The site to be covered is chemically mixed: greasy side chains on a β-sheet and a helical tail lie among charged and polar groups. A binder has to bury the former without leaving the latter short of partners or water. The target is CcmK, a shell protein of the cyanobacterial carboxysome, and the binder is a 69-residue miniprotein.

Target sequence: MTIAIGMVQVKGYPSALQVADGMVKAAQVTVVSCESIGAAYWTVVIRGDVAEVNAAVAAGIDAVRSVHGGEVVSHQIIARPEGNLEPVLPINPDAAARLDDYLL

Starting binder: PSLLVLPFKNKKKAFRVIKEIKRKLKKKGAESSFSFLFKEKADDGSDEYIYMLQFLLKGKSKPILFIIQ

Predicted structure:
């Protein structure tokens, strides 16, 4: 069974609540985080089977469109295939290089 | 994509790298958050811990996210 992580980031707490509600109603997923950064950006993170996470993220995005002034900032799905999945990146060199790219 | 996969079995090294990343971000005026998401059983029966690092660069309107494994 393949475990995936999905996330939908929105502006405003009301939109985050609608995302979380839409996700759990549309698919068999677990909300594992609902956090903010920068006071206004809320990130709803779910986990579940990859098919369920895909359905949930789509439903969450649709749910925001029903919120007056709702805005999706970003969304992402990270699928973890069944089997041996080792981290592929060395901790220090690759992480630092990727961070420097974002800081330019 | 904003995905970073770190060796789980080197959790001490991963936290040290994250500490350095947060320090660099703070020097640039960025906000950052590091949080635990969930625990999962690996195929060999050991525990796997999943974290999230997110940060908002100064002057940017889109936070960047890394999932840490």
């Amino acid at each position: 069974m393949t475990i995936a992580i999905g996330m939908v980031q929105v502006k405003g707490y009301p939109s985050a609540l609608q995302v979380a509600d839409g996700m759990v109603k549309a698919a068999q997923v677990t909300v594992v985080s609902c956090e903010s950064i920068g006071a206004a950006y809320w990130t709803v993170v779910i986990r579940g089977d990859v098919a369920e996470v895909n359905a949930a993220v789509a439903a969450g995005i649709d749910a925001v469109r029903s919120v007056h002034g709702g805005e999706v900032v970003s969304h992402q799905i990270i699928a973890r295939p069944e089997g041996n999945l080792e981290p592929v990146l060395p901790i220090n060199p690759d992480a630092a290089a990727r961070l420097d790219d974002y800081l330019l | 994509p904003s995905l970073l996969v770190l060796p789980f079995k080197n959790k001490k090294k991963a936290f040290r790298v994250i500490k350095e990343i947060k320090r660099k971000l703070k020097k640039k005026g960025a906000e950052s958050s590091f949080s635990f998401l969930f625990k999962e059983k690996a195929d060999d029966g050991s525990d796997e811990y999943i974290y999230m690092l997110q940060f908002l660069l100064k002057g940017k309107s889109k936070p960047i996210l890394f999932i840490i494994q």

Nothing here is tested at the bench: all structures and effects on binding are computed. Each mutant is built on, and compared with, the parent sequence, meaning the best binder up to that point. Mutated positions always belong to the binder.

## Mutant 1: positions 17 and 63

The first mutant has phenylalanine in place of Val17 and isoleucine in place of Pro63. The helical valine only grazes target Asn92 and Ala95, while the proline, in the fourth strand, rests against target Gln9, Ile37 and Tyr41.

Computationally, this mutant binds more favorably and becomes the parent sequence. The binder settles into a different position, with Phe17 reaching target Leu99 and Ile63 meeting target Met7. The backbones of binder Ile63, Ser2 and Leu3 now hydrogen-bond to target Tyr102. Added nonpolar burial and a backbone freed from proline's ring may both help, but neither mutation can be credited alone.

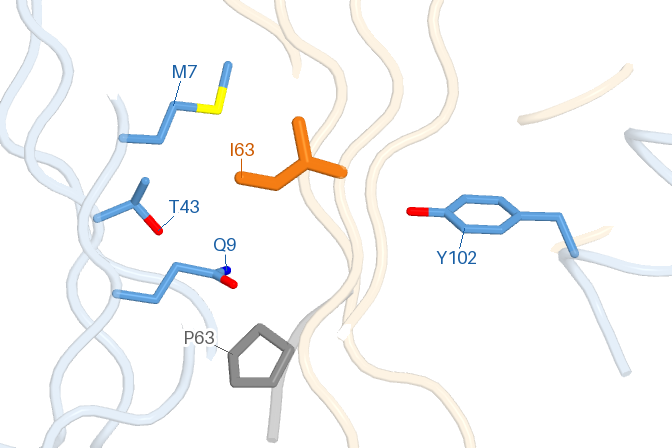
Isoleucine in place of Pro63 near target Met7, Gln9, Thr43 and Tyr102, with the old binder overlaid on the new pose (old side chain gray, new orange, target residues blue). These views use one predicted model apiece and draw its polar contacts as dashes; the text goes by what most predictions agree on, which may be fewer bonds.

## Mutant 2: positions 9 and 57

Next come glutamate in place of Lys9, a loop residue with no lasting partner, and arginine in place of Leu57, which touches target Leu103.

The predicted association seems to hold, and the parent sequence stays. Glu9 is also unengaged. Arg57 lies against target Leu104 and hydrogen-bonds to the backbone of the target's last two residues, perhaps offsetting the lost leucine contact.

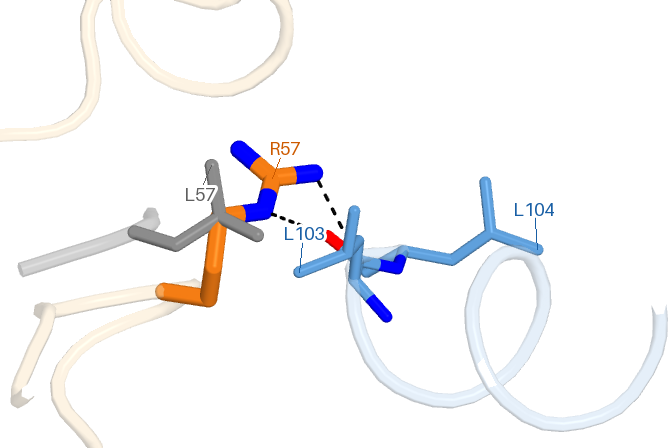
Arginine in place of Leu57, with target Leu103 and Leu104.

## Mutant 3: position 40

Methionine in place of Glu40 changes a second-strand residue that forms a salt bridge with target Arg47.

Modelled engagement is comparable to that of the parent sequence, which is kept. Met40 leans on target Ile3 and Arg80, so nonpolar contact can apparently stand in for this ion pair.

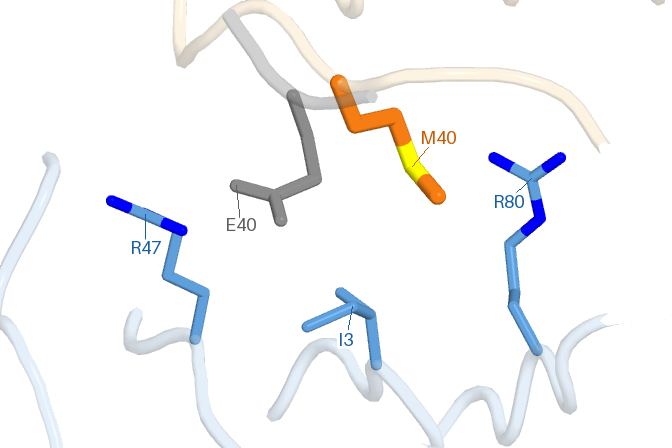
Methionine in place of Glu40, with target Ile3, Arg47 and Arg80.

## Mutant 4: position 38

On the same strand, this mutant has glutamate in place of Phe38, whose ring covers target Ile5, Val32 and Arg47.

The mutation greatly weakens predicted binding and is dropped. No reliable bound arrangement emerges, so new contacts cannot be described. Although an arginine is nearby, a carboxylate probably pays too much to shed its water beside isoleucine and valine.

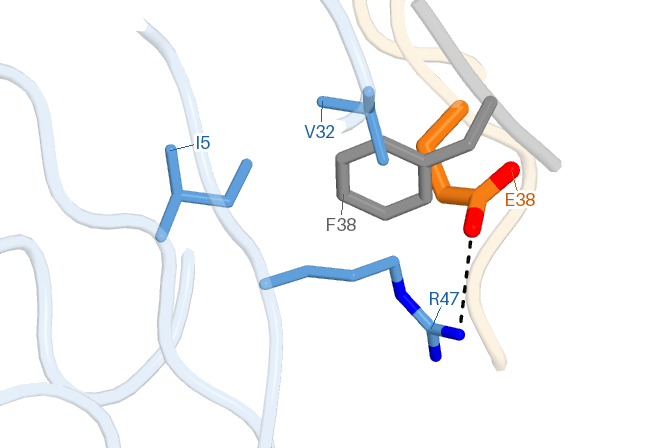
Glutamate in place of Phe38, with target Ile5, Val32 and Arg47.

## Mutant 5: positions 37 and 55

Isoleucine in place of Leu37 accompanies leucine in place of Phe55. The original leucine touches target Val32, and the phenylalanine target Tyr102 and Leu103.

The computed binding is neither tighter nor weaker, so both mutations are left behind. Ile37 adds target Ser33 and Val45 to its neighbors, while Leu55 keeps only Leu103. Gain and loss may cancel, or both positions may simply tolerate similar nonpolar residues.

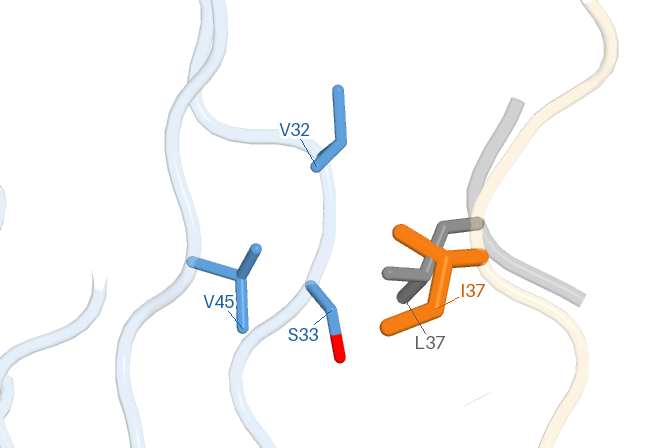
Isoleucine in place of Leu37, with target Val32, Ser33 and Val45.

## Mutant 6: position 31

Aspartate in place of Glu31 shortens a loop side chain that just brushes target Ile37 and Gly38.

The mutant is expected to bind no differently and is not adopted. Asp31 is equally peripheral, suggesting that side-chain length matters little here.

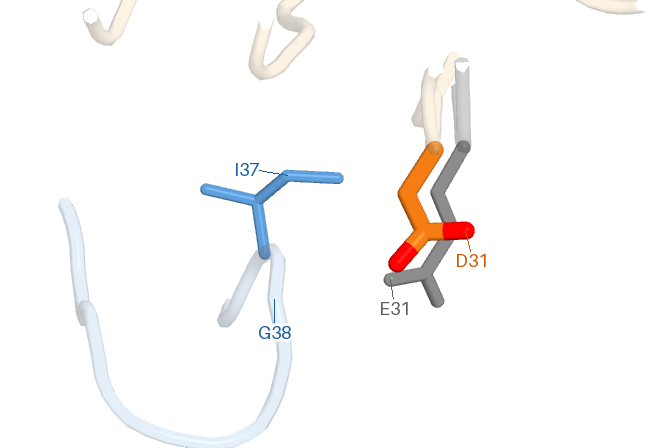
Aspartate in place of Glu31, with target Ile37 and Gly38.

## Mutant 7: positions 3 and 40

This mutant combines isoleucine in place of Leu3 with glutamine in place of Glu40. The leucine contacts target Met7, Gln76 and Ile78, and its backbone bonds to Tyr102. The glutamate pairs with target Arg47.

Computationally, it binds less favorably than the parent sequence and is discarded. Binder Ile3 keeps the other contacts but loses target Ile78, while Gln40 exchanges the salt bridge for contact with target Ile3. Since methionine is tolerated at 40, suspicion falls on isoleucine's branching, though glutamine may also compensate less well than methionine.

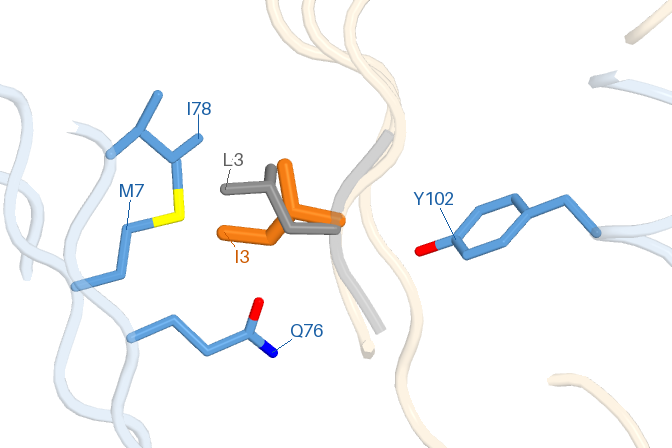
Isoleucine in place of Leu3, with target Met7, Gln76, Ile78 and Tyr102.

## Mutant 8: position 31

Threonine in place of Glu31 removes the charge from the residue skimming target Ile37 and Gly38.

The modelled association appears steady, and the parent sequence remains. Thr31 sits more closely against target Ile37, but burial at this rim seems to be worth little.

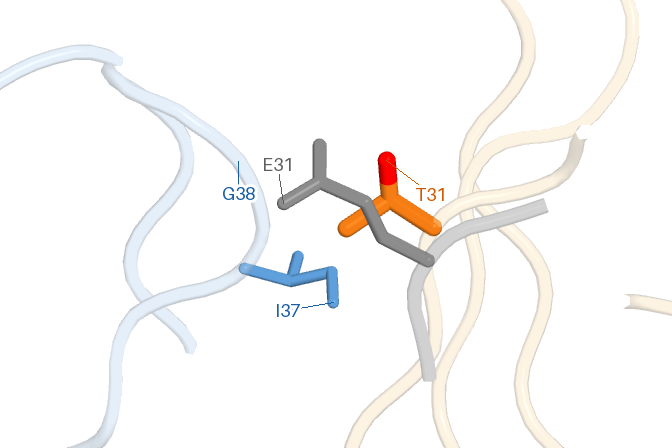
Threonine in place of Glu31, with target Ile37 and Gly38.

## Mutant 9: positions 17 and 38

Here the mutations are tryptophan in place of Phe17, which touches target Leu99, and histidine in place of Phe38, which spans target Ile5, Val32 and Arg47.

Predicted engagement is reduced, and neither is retained. Trp17 extends over target Ala95 and Ala96 as well as Leu99. His38 keeps target Ile5 and hydrogen-bonds to Arg47, but lets go of Val32. A smaller, more polar ring plausibly covers this patch poorly, although tryptophan's bulk could contribute.

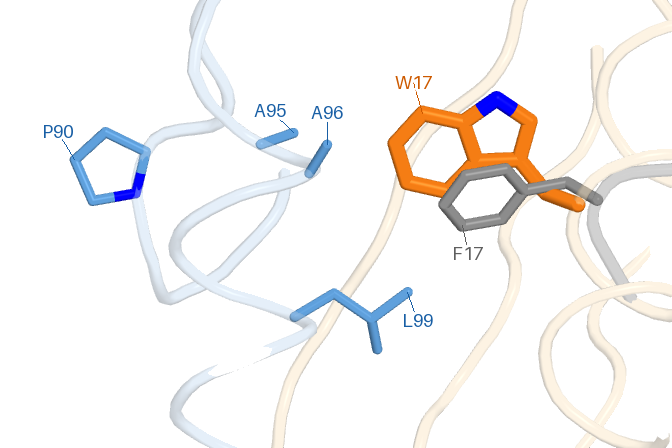
Tryptophan in place of Phe17, with target Pro90, Ala95, Ala96 and Leu99.

## Mutant 10: position 48

Tyrosine in place of Glu48 alters a third-strand residue that forms a salt bridge with target Arg80.

The mutation strengthens predicted binding and joins the parent sequence. Tyr48 lies against target Pro81 and Glu82. Binder Ala42 and Asp43 also engage Glu82, and Phe38 reaches target Ile3, while binder Leu56 and Ile63 give up target Ile37 and Met7. A broad ring probably suits this target loop better than an acid that, though paired, sits near another acid.

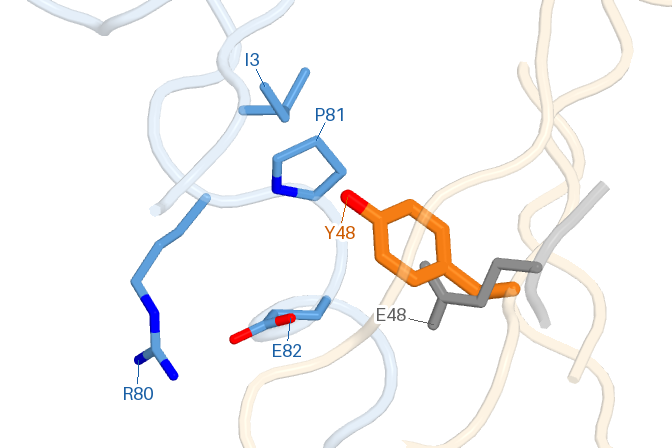
Tyrosine in place of Glu48, with target Ile3, Arg80, Pro81 and Glu82.

## Mutant 11: position 43

Lysine in place of Asp43 reverses a loop charge. The aspartate now pairs with target Arg80 and makes a backbone hydrogen bond to target Glu82, whose like charge is close by.

The binder is predicted to become neither tighter nor weaker, so aspartate stays. Lys43 keeps the backbone bond but brings its own charge near Arg80. Between oppositely charged neighbors, either sign presumably meets some repulsion.

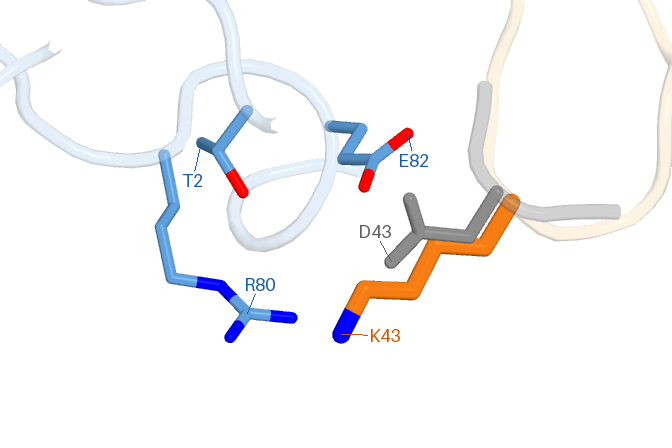
Lysine in place of Asp43, with target Thr2, Arg80 and Glu82.

## Mutant 12: positions 17 and 38

This mutant carries asparagine in place of Phe17 and glutamine in place of Phe38. The first ring touches target Leu99, the second target Ile3, Ile5, Val32 and Arg47.

The pair makes modelled binding much worse and is rejected. Asn17 finds no stable partner, and Gln38 retains only target Ile5 and Arg47. Lost nonpolar cover is the likely cause, consistent with the other polar replacements at 38, but the two effects are not separated.

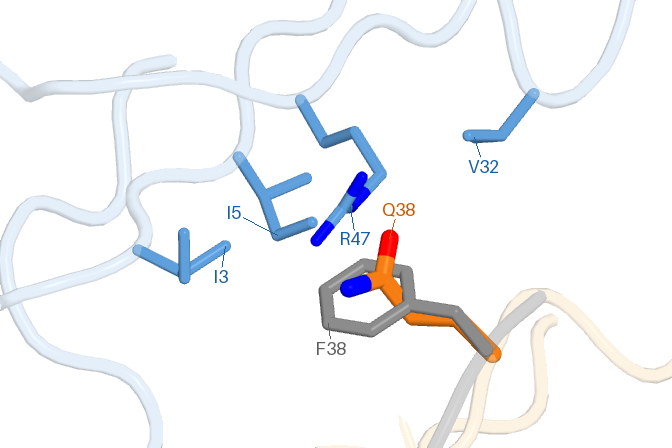
Glutamine in place of Phe38, with target Ile3, Ile5, Val32 and Arg47.

## Mutant 13: position 35

Threonine in place of Ser35 adds a methyl group to a strand residue hydrogen-bonded to target Glu35.

Computationally, the mutant binds comparably, and serine is kept. Thr35 has only glancing contact with target Ser33 and Glu35. The hydrogen bond seems dispensable, perhaps because water serves as well.

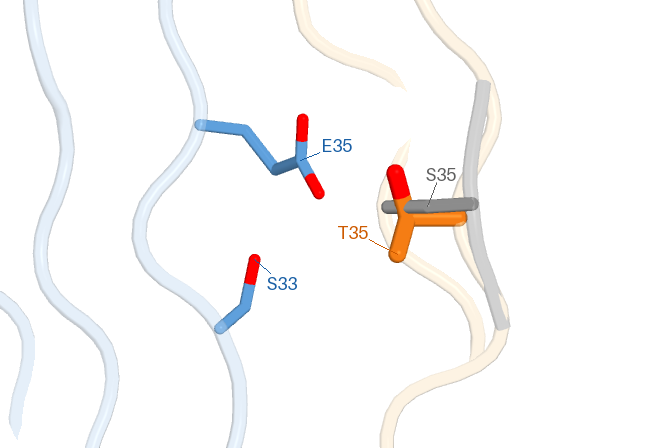
Threonine in place of Ser35, with target Ser33 and Glu35.

## Mutant 14: position 61

Proline in place of Ser61 changes a fourth-strand residue that hydrogen-bonds to target Gln9 and touches Tyr41.

The predicted association seems to improve, making this the parent sequence. Pro61 nestles among target Gln9, Tyr41 and Val73, and binder Ile63 regains target Met7. Nonpolar contact and a stiffer backbone may outweigh the hydrogen bonds lost here and between binder Gly59 and target Tyr41.

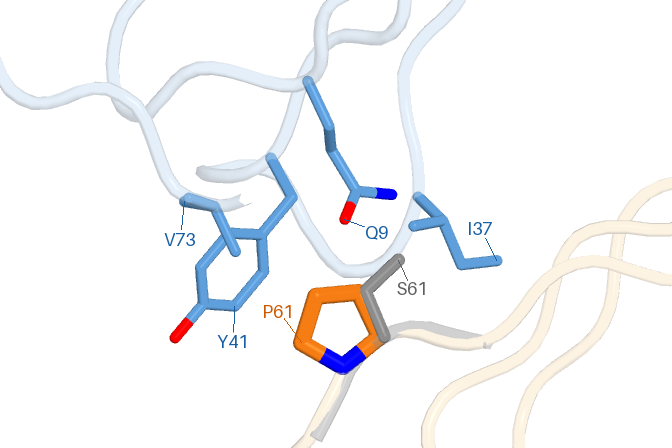
Proline in place of Ser61, with target Gln9, Ile37, Tyr41 and Val73.

## Mutant 15: positions 17 and 31

Glutamine in place of Phe17 comes with isoleucine in place of Glu31. In the current parent sequence, the phenylalanine covers target Ala95, Ala96 and Leu99, while the glutamate touches target Ile37 and hydrogen-bonds to the Gly38 backbone.

Computed engagement is about the same, and neither mutation is carried forward. Gln17 contacts target Leu89 instead, and Ile31 keeps Ile37. Unless isoleucine masks a loss, the ring at 17 is not essential, which points to position 38 as the main trouble in mutants 9 and 12.

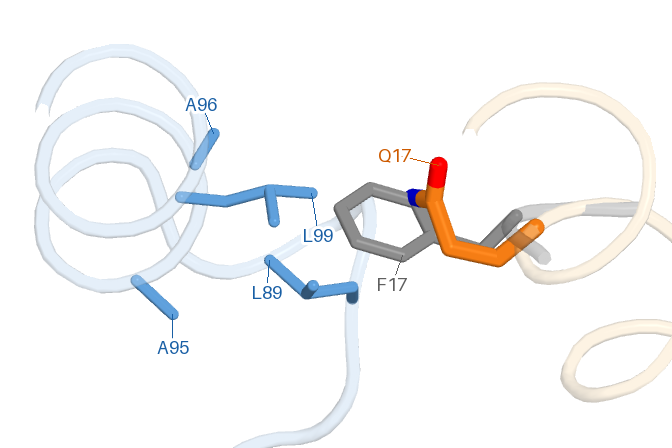
Glutamine in place of Phe17, with target Leu89, Ala95, Ala96 and Leu99.

## Mutant 16: position 65

Lysine in place of Leu65 changes a fourth-strand side chain that lies against target Met7 and Ile78.

This mutation sharply weakens predicted binding, and leucine stays. Lys65 hydrogen-bonds to target Gln76 but abandons both nonpolar partners. That bond is probably poor payment for lost packing and a charge beside a greasy surface.

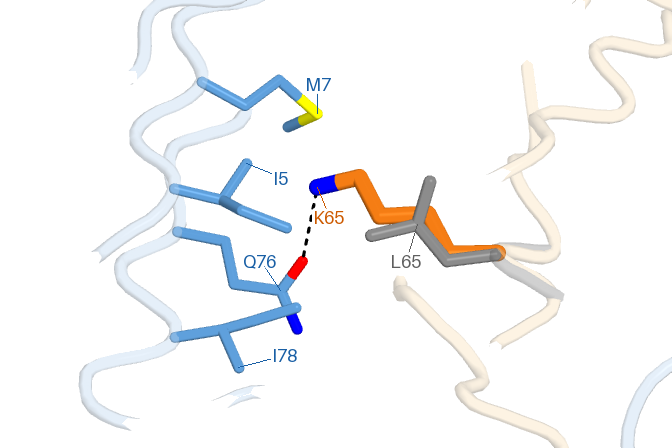
Lysine in place of Leu65, with target Ile5, Met7, Gln76 and Ile78.

## Mutant 17: positions 6 and 64

The mutations are lysine in place of Leu6, which hardly reaches target Arg98, and tyrosine in place of Ile64, which rests on target Tyr102.

The result is a weaker binder in the prediction, and it is set aside. Lys6 touches target Pro93, while Tyr64 only grazes Tyr102. Binder Ser2 and Leu3 lose their backbone bonds to Tyr102, and Phe55 loses contact with it too. Either mutation might be unseating the target's tail.

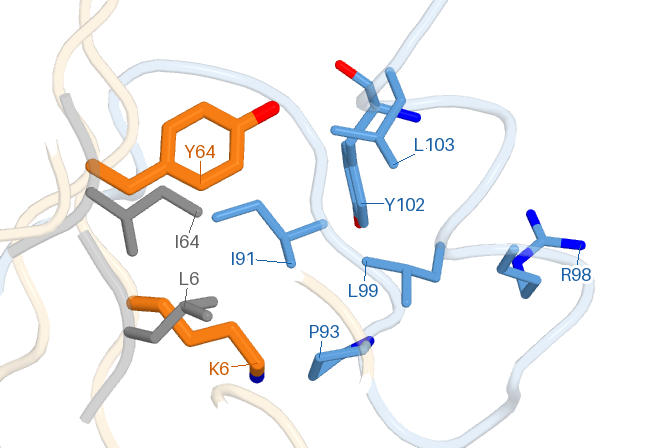
Lysine in place of Leu6 and tyrosine in place of Ile64, with target Pro93, Arg98, Leu99, Tyr102 and Leu103.

## Mutant 18: positions 62 and 69

Tyrosine in place of Lys62, which lies along target Tyr102, is paired with alanine in place of Gln69, the unengaged terminal residue.

The mutant is expected to bind worse, so the parent sequence stands. Neither new residue holds a target contact. Binder Ser2, Lys24 and Phe55 also lose their links to target Tyr102, Asp100 and Leu103, respectively. Position 62 is the likelier cause, though it is not tested alone.

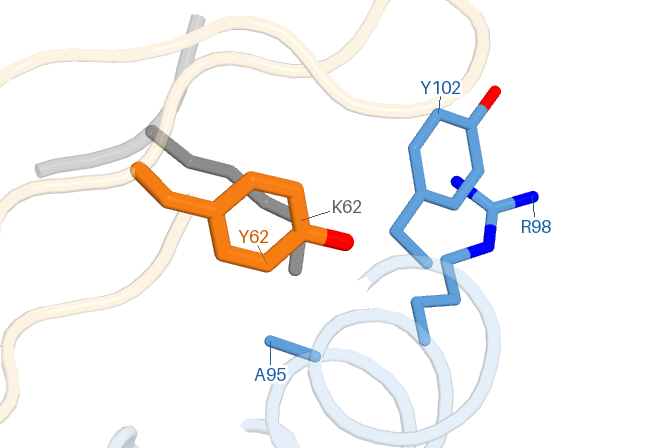
Tyrosine in place of Lys62, with target Ala95, Arg98 and Tyr102.

## What the target asks of a binder

The best design is mutant 14, carrying Phe17, Tyr48, Pro61 and Ile63. It is predicted to bind far better than the starting binder, with a confidently modelled interface.

Final binder: PSLLVLPFKNKKKAFRFIKEIKRKLKKKGAESSFSFLFKEKADDGSDYYIYMLQFLLKGKPKIILFIIQ

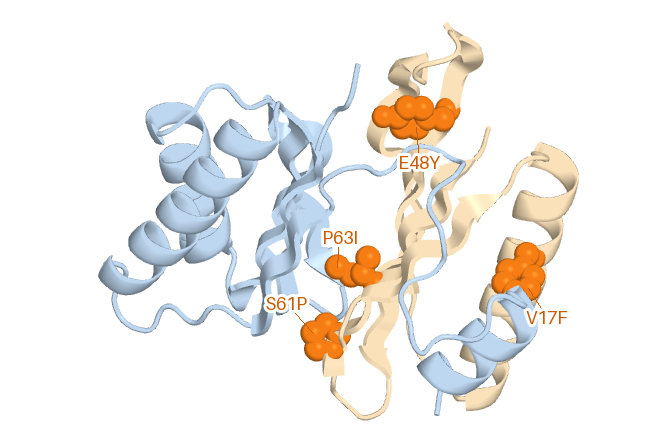
The final complex, with the target pale blue, the binder pale orange and the side chains that differ from the start as orange spheres.

The predictions favor nonpolar cover on the target's sheet: binder Phe38 over target Ile3, Ile5, Val32 and Arg47, and binder Leu65 over target Met7 and Ile78, with binder Leu3 also on Ile78. At the edges they prefer tyrosine at 48, against target Glu82, and proline at 61, among target Gln9, Tyr41 and Val73.

They also favor a snug hold on target Tyr102, through backbone hydrogen bonds from binder positions 2, 3 and 63 and the side chains of binder Leu4, Lys62 and Ile64. Positions 31, 35, 43 and probably 17 appear more forgiving.

The clearest thing to avoid is charge at 38 or 65. Neutral polar residues at 38, isoleucine at 3 and tyrosine at 62 or 64 are also suspect, though each appears only in a double mutant. In these predictions, a salt bridge or side-chain hydrogen bond can often be given up, while the central nonpolar contacts are best preserved.